The target is a bacterial methyltransferase type 11 domain-containing protein.

Target sequence: MKNSTSRFSDRVDNYIKYRPDYPTQVLETLKTNCGLSSDSLIADIGSGTGISTRLFLDNQNTVYAIEPNAEMRQAAENFFKDNPHFHSVNATAEETHLPGDLFDFVIAGQAFHWFDQKQAKLEFQRILKPQSWVVLLWNERKVDTTLFLVAYEKMLLDFATDYKEVNHTQISHEDFARFFDPHPLHTHTLPNSQTFDFESLKGRLLSSSYCPNEGQPGYEPMMKRLQDIFEEHQTEGSVLFEYDTTLYFGHLK

Starting minibinder: MRDYDLSPAEREEMERLMALAGYEGDANPRSFIRAARRARRRDPAVYREMMSSRFGIFFWLFFN

All structures and binding outcomes here are predictions from a modeled interface, not measurements.

Round 1 applies R54K's lysine swap alongside a loop edit, R54→K + F62→I, and computed binding goes down. In the starting design, our first reference, binder R54 lies against target F8 and E71, hydrogen bonds to S9 and forms a salt bridge with E71. Lysine keeps the charge but only the F8 contact, perhaps because it lacks arginine's reach and broad hydrogen-bonding head. I62 only grazes target S209, where the phenylalanine rested, so either edit could be responsible.

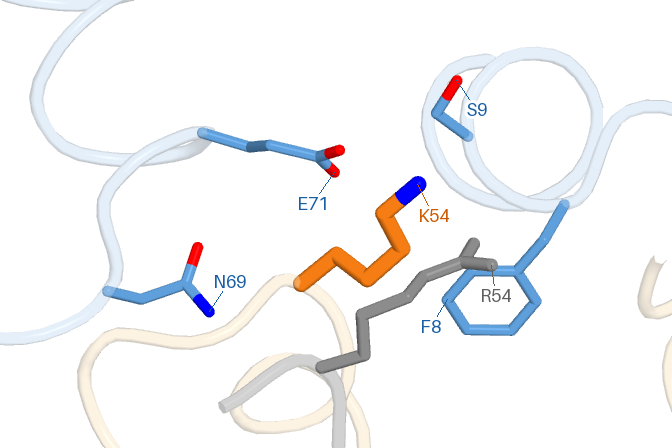
R54→K near target F8, S9 and E71, with the old side chain gray, the new one orange and target residues blue. Only one of the repeated predictions is pictured each time, with dashes for its possible hydrogen bonds; only those that persist from model to model count as bonds in the text.

Round 2, D3→E + D5→E, is predicted to bind more weakly. In the reference, the backbone of binder D3 hydrogen bonds to target N213, and D5 pairs with target R7. Both edits keep the charge and add a methylene. The model cannot place this variant reliably, so a poorer fit for the longer acids is only a guess.

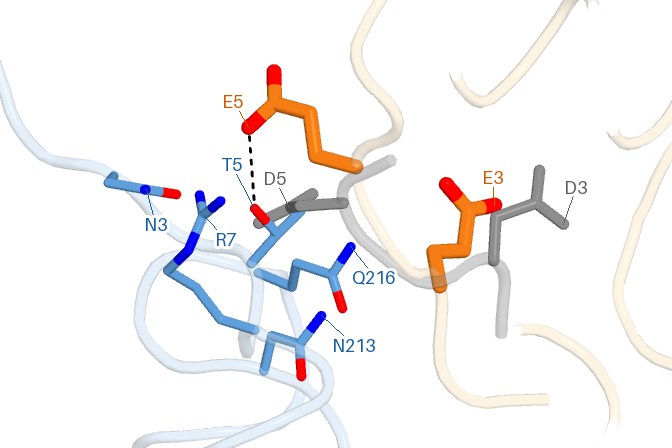
D3→E and D5→E near target R7, N213 and Q216.

With S53→V + F55→R, round 3 is less likely to bind, by the model. Binder S53 makes a backbone hydrogen bond to target N69 just before helix 4, and F55 touches target F8. The variant's placement is uncertain, but branched valine may strain that loop, and arginine puts a charge where two aromatic rings met.

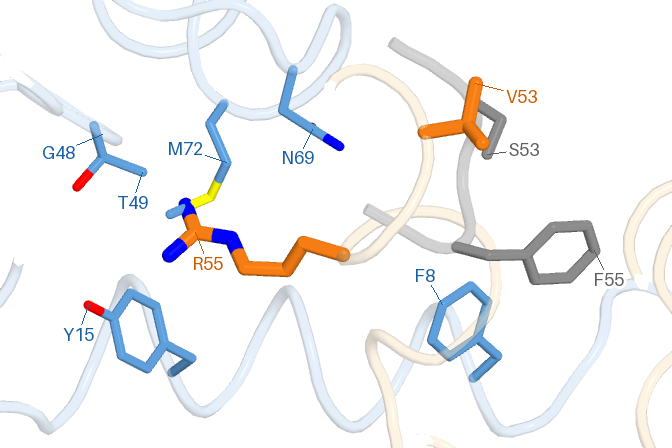
S53→V and F55→R near target F8 and N69, with the variant overlaid on the earlier pose.

Round 4 brings R30→D + Y47→I and is inferior by the score. Binder R30 formed a salt bridge with target D162 and lay beside E165, an acidic patch that could repel an aspartate. The binder shifts: D30 hydrogen bonds to target N213, and position 47 moves from target T92 to W114. New salt bridges form elsewhere, but binder D5 loses target R7, and binder R40 loses its bond to the W114 backbone.

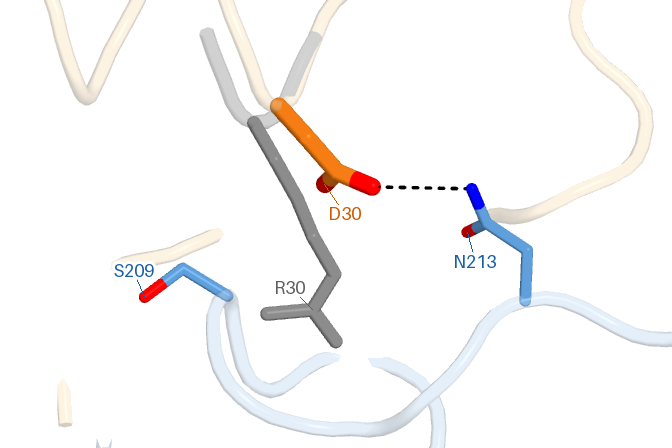
R30→D near target S209 and N213, with the old binder overlaid on the new pose.

In round 5, R54→F + F58→G is predicted to be deleterious. Both binder residues sit in helix 4, against target F8. No dependable pose emerges, though phenylalanine cannot reproduce the salt bridge to target E71, and glycine both removes a ring and tends to loosen a helix.

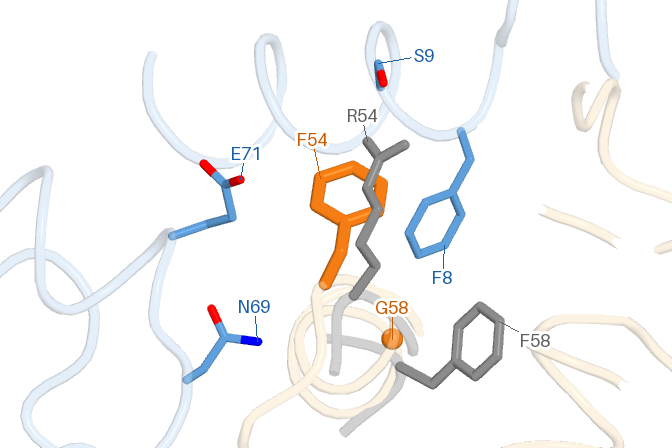
R54→F and F58→G near target F8, S9 and E71.

Round 6 tries R40→V + R54→H, and computed binding drops sharply. From helix 2, binder R40 reaches target E94 and D116 and hydrogen bonds to the W114 backbone. Valine's side chain cannot donate that bond, and histidine, short and mostly neutral, is a poor stand-in for R54 opposite target E71. Losing both polar anchors is a plausible cause, though the variant's pose is unresolved.

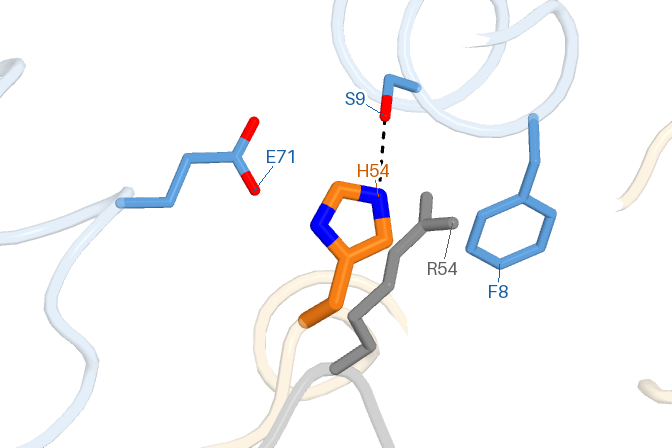
R54→H near target F8, S9 and E71.

For D3→E + I33→P in round 7, the prediction is weaker binding. Binder E3 only brushes target N213 and Q216, without the backbone hydrogen bond D3 made. P33 gains a contact with target W114, but proline may distort helix 2. D3→E has now appeared in two weaker variants, though never alone.

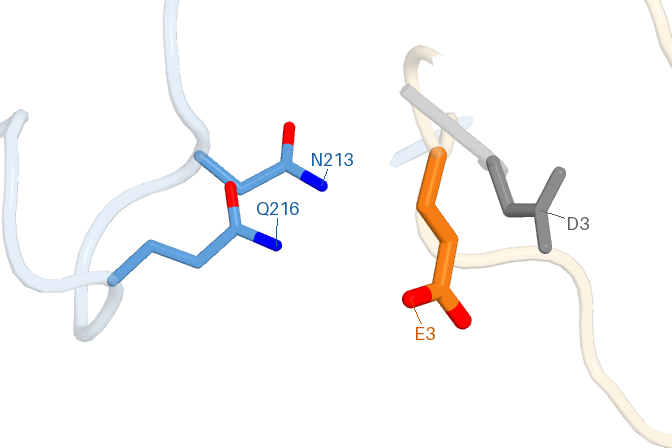
D3→E near target N213 and Q216.

Round 8, R48→A + S53→E, is far less likely to bind, by the model. Alanine removes the salt bridge from binder R48, in helix 3, to target E95. Glutamate adds a negative charge by target N69, not far from the acidic E71. The charge changes may both hurt, but there is no trustworthy pose to check.

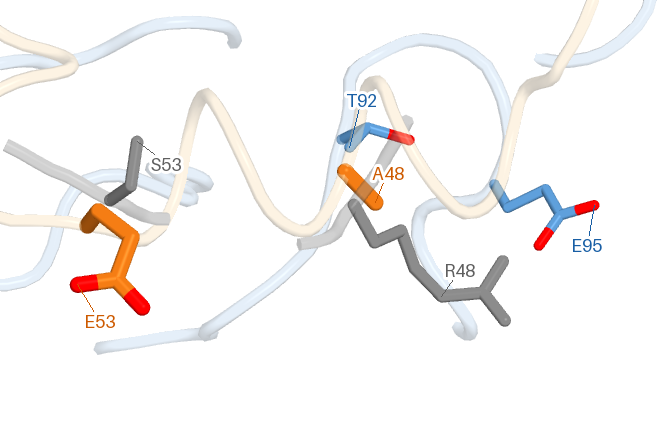
R48→A and S53→E near target T92 and E95.

Y4→A + F59→L, in round 9, is predicted to bind more weakly. Binder Y4 rests against target F8 and R11, and binder F59 against target W114. The model leaves the new arrangement uncertain, and the loss of aromatic surface at either site could explain the decline.

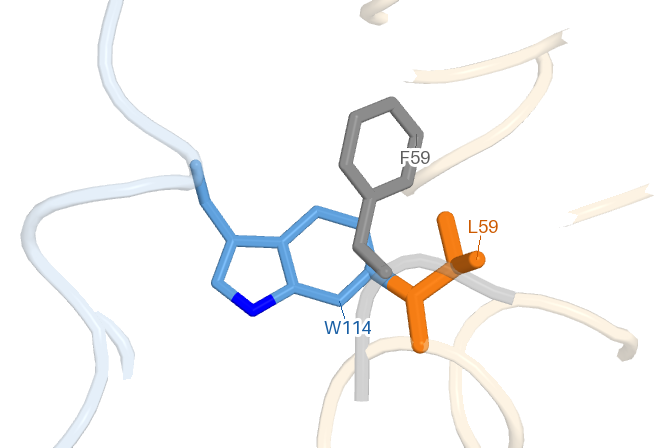
F59→L near target W114.

Round 10 tests R2→L + F63→Q, and computed binding goes up. Binder R2 hardly engaged the target, whereas L2 settles against S209. F63 simply leaned on target H113, while Q63 hydrogen bonds to Y15 and Q110 and, through its backbone, to R19, suggesting that this site welcomes a polar group. Binder R34 and R37 also gain salt bridges to target E165, while R30 loses its bridge to D162. The credit cannot be divided, and both edits enter the reference.

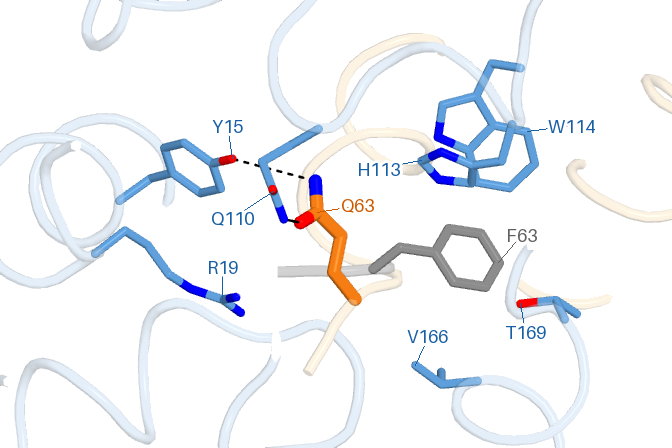
F63→Q near target Y15, R19, Q110 and H113.

Round 11, R37→E + F59→L, is far inferior by the score. Binder L59 keeps the contact and backbone hydrogen bond that F59 made with target W114. E37 also still touches W114, but loses the salt bridge to target E165 and the contact with T169, and binder R40 lets go of the target H113 and W114 backbone. Charge reversal near E165 looks the likelier cause, although F59→L is not cleared.

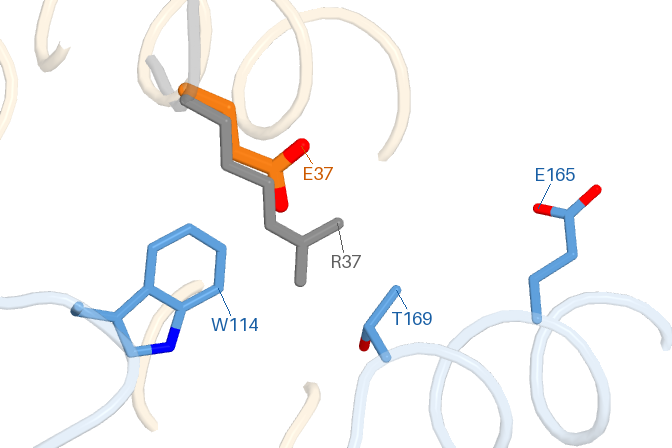
R37→E near target W114, E165 and T169.

In round 12, R40→Y + F62→M is predicted to be neutral, and the reference stays. Binder Y40 gives up arginine's hydrogen bonds to the backbone of target H113, W114 and F115, and instead lies against E94, D116 and Q119. M62 keeps only target V166 from a broader patch. Binder Y47 gains a hydrogen bond to target E94, which may help offset these losses and the broken salt bridges to E165.

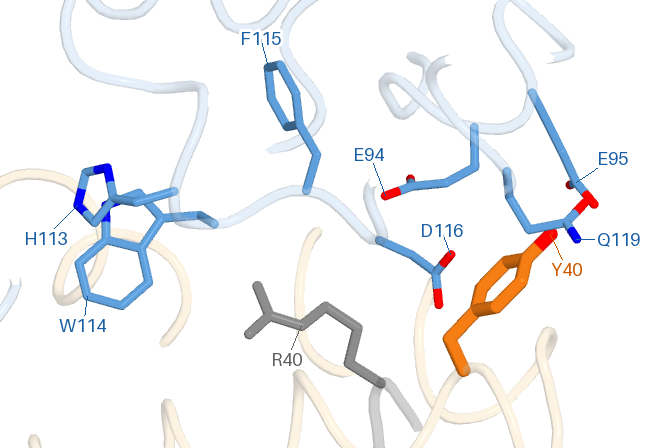
R40→Y near target E94, W114, D116 and Q119.

With L6→M + R40→L, round 13 is predicted to bind much more weakly. Binder position 6 has little contact with the target either way. L40 touches target F115 and D116 but loses the hydrogen bonds to the target backbone, and binder R37 loses its bridge to E165. Since tyrosine was tolerated in round 12, arginine is not essential. Position 40 may need a large side chain with a polar tip, which leucine and valine lack.

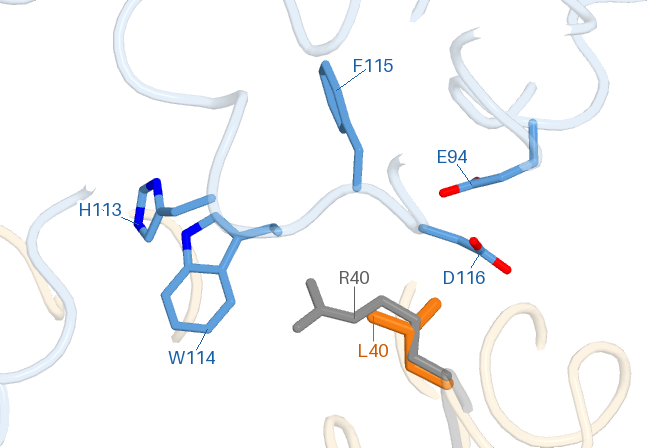
R40→L near target H113, W114, F115 and D116.

Round 14 combines R54→K + L61→P, and computed binding falls steeply. Binder L61, at the end of helix 4, touches target R11 and hydrogen bonds to S209 through its backbone. Proline has no backbone NH and may disrupt both this bonding and the helix. That could add to the lysine's lost contacts seen in round 1, but the pose here is too uncertain to tell.

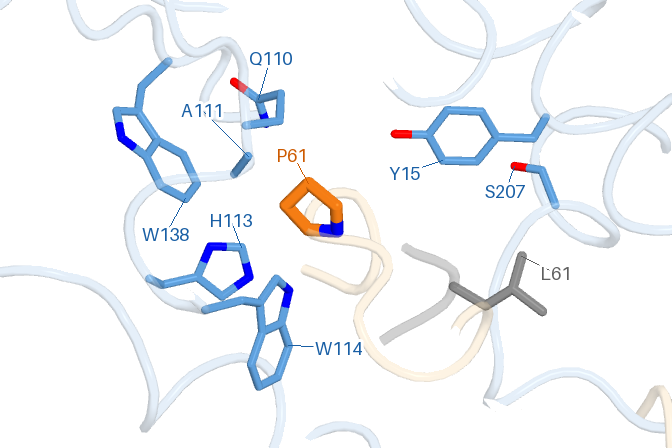
L61→P near target Y15, Q110 and W114, with the variant overlaid on the earlier pose.

Round 15, R30→T + N64→D, is predicted to be beneficial. Binder T30 trades a salt bridge with target E165 for a hydrogen bond to D162, so a small neutral side chain seems acceptable here. At the C terminus, D64 gives up asparagine's hydrogen bonds to target R19, Y163 and N167. It forms a salt bridge with R141 and hydrogen bonds to Y210 and, through its backbone, R204, a basic setting that should suit an acid. Binder Q63 now bonds to the backbone of target Q110 instead of the Y15 and Q110 side chains. Both edits are carried forward.

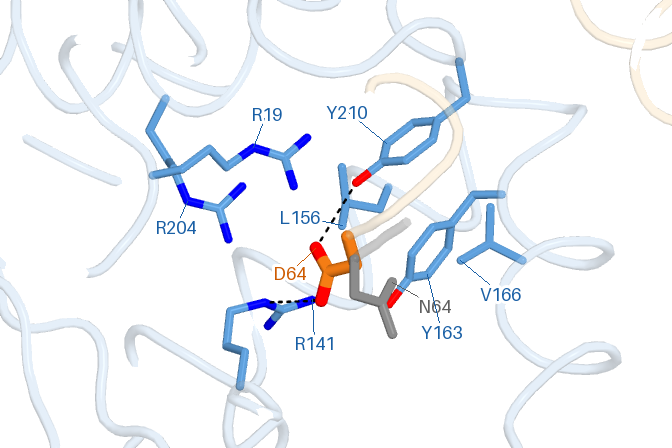
N64→D near target R141, Y163, R204 and Y210.

Y4→H + Q63→I leaves round 16 less likely to bind, by the model. Binder H4 touches target Q216 and no longer meets F8. I63 still fits against target H113 and keeps the backbone bond to R19, but its hydrocarbon side chain cannot hydrogen bond to the Q110 backbone. Either loss could account for the result.

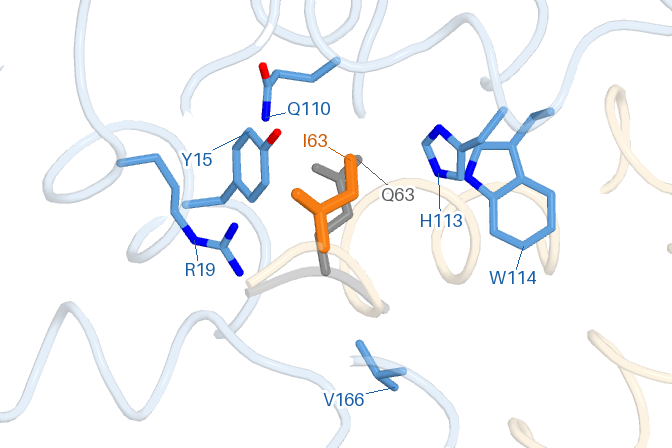
Q63→I near target R19, Q110 and H113.

Round 17 makes Y4→F + M51→Q and is predicted to bind more tightly. Binder Y4 touched only target F8, while F4 nestles among R7, F8 and R11 and makes backbone hydrogen bonds to R7 and N213. Dropping the hydroxyl may let the ring sit more snugly. In helix 3, Q51 keeps methionine's contacts with target P68 and T92 and adds a hydrogen bond to E94. Either edit may contribute, and both are kept.

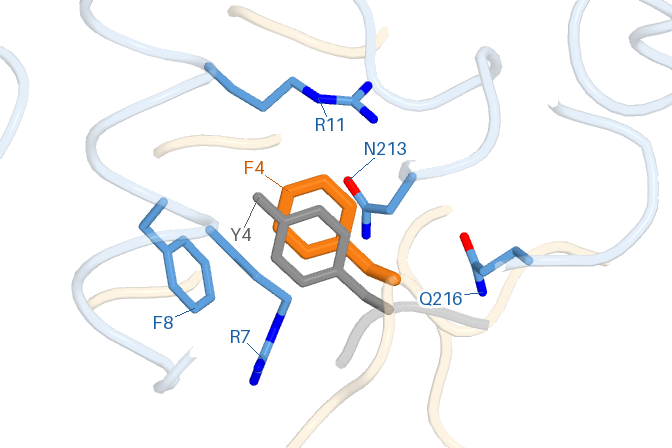
Y4→F near target R7, F8, R11 and N213.

The best design overall is the round 17 variant, carrying R2→L + Y4→F + R30→T + M51→Q + F63→Q + N64→D. Its interface is modeled with confidence, and it is predicted to bind far more tightly than the start.

Final sequence: MLDFDLSPAEREEMERLMALAGYEGDANPTSFIRAARRARRRDPAVYREMQSSRFGIFFWLFQD

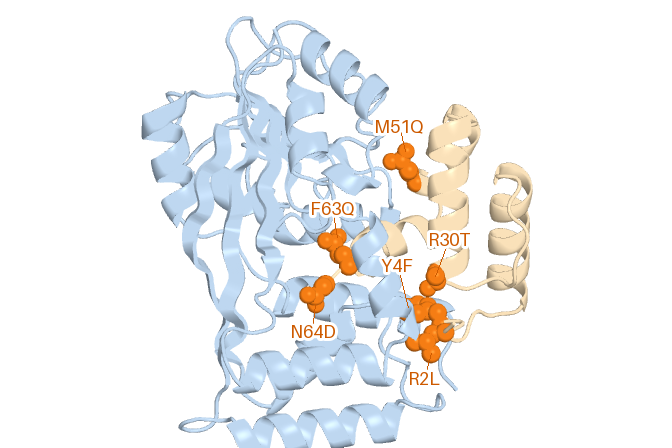
The final complex, with the target pale blue, the binder pale orange and the changed side chains as orange spheres.

The predictions favor an intact, largely hydrophobic helix 4. Binder F55, I57 and F58 gather around target F8, joined by F4 from the N-terminal loop, while F59 meets W114 and L61 holds S209. Binder W60, never edited, sits deep among target Y15, G46 to G48, M72 and Q110.

Around this core, the model prefers arginines facing the target's acids: binder R54 at E71, R48 at E95, and R34 and R37 at E165. Position 40 appears to need arginine or tyrosine near target D116. The favored design also has leucine at 2, threonine at 30, glutamines at 51 and 63 to hydrogen bond with target E94 and Q110, and an acid at 64 for target R141.

The predictions argue against acids at binder positions 30, 37 and 53, aliphatic side chains at 40, replacing R54, lengthening D3, and proline or glycine in the contacting helices. Because every edit came paired with another, these single-position preferences remain inferences.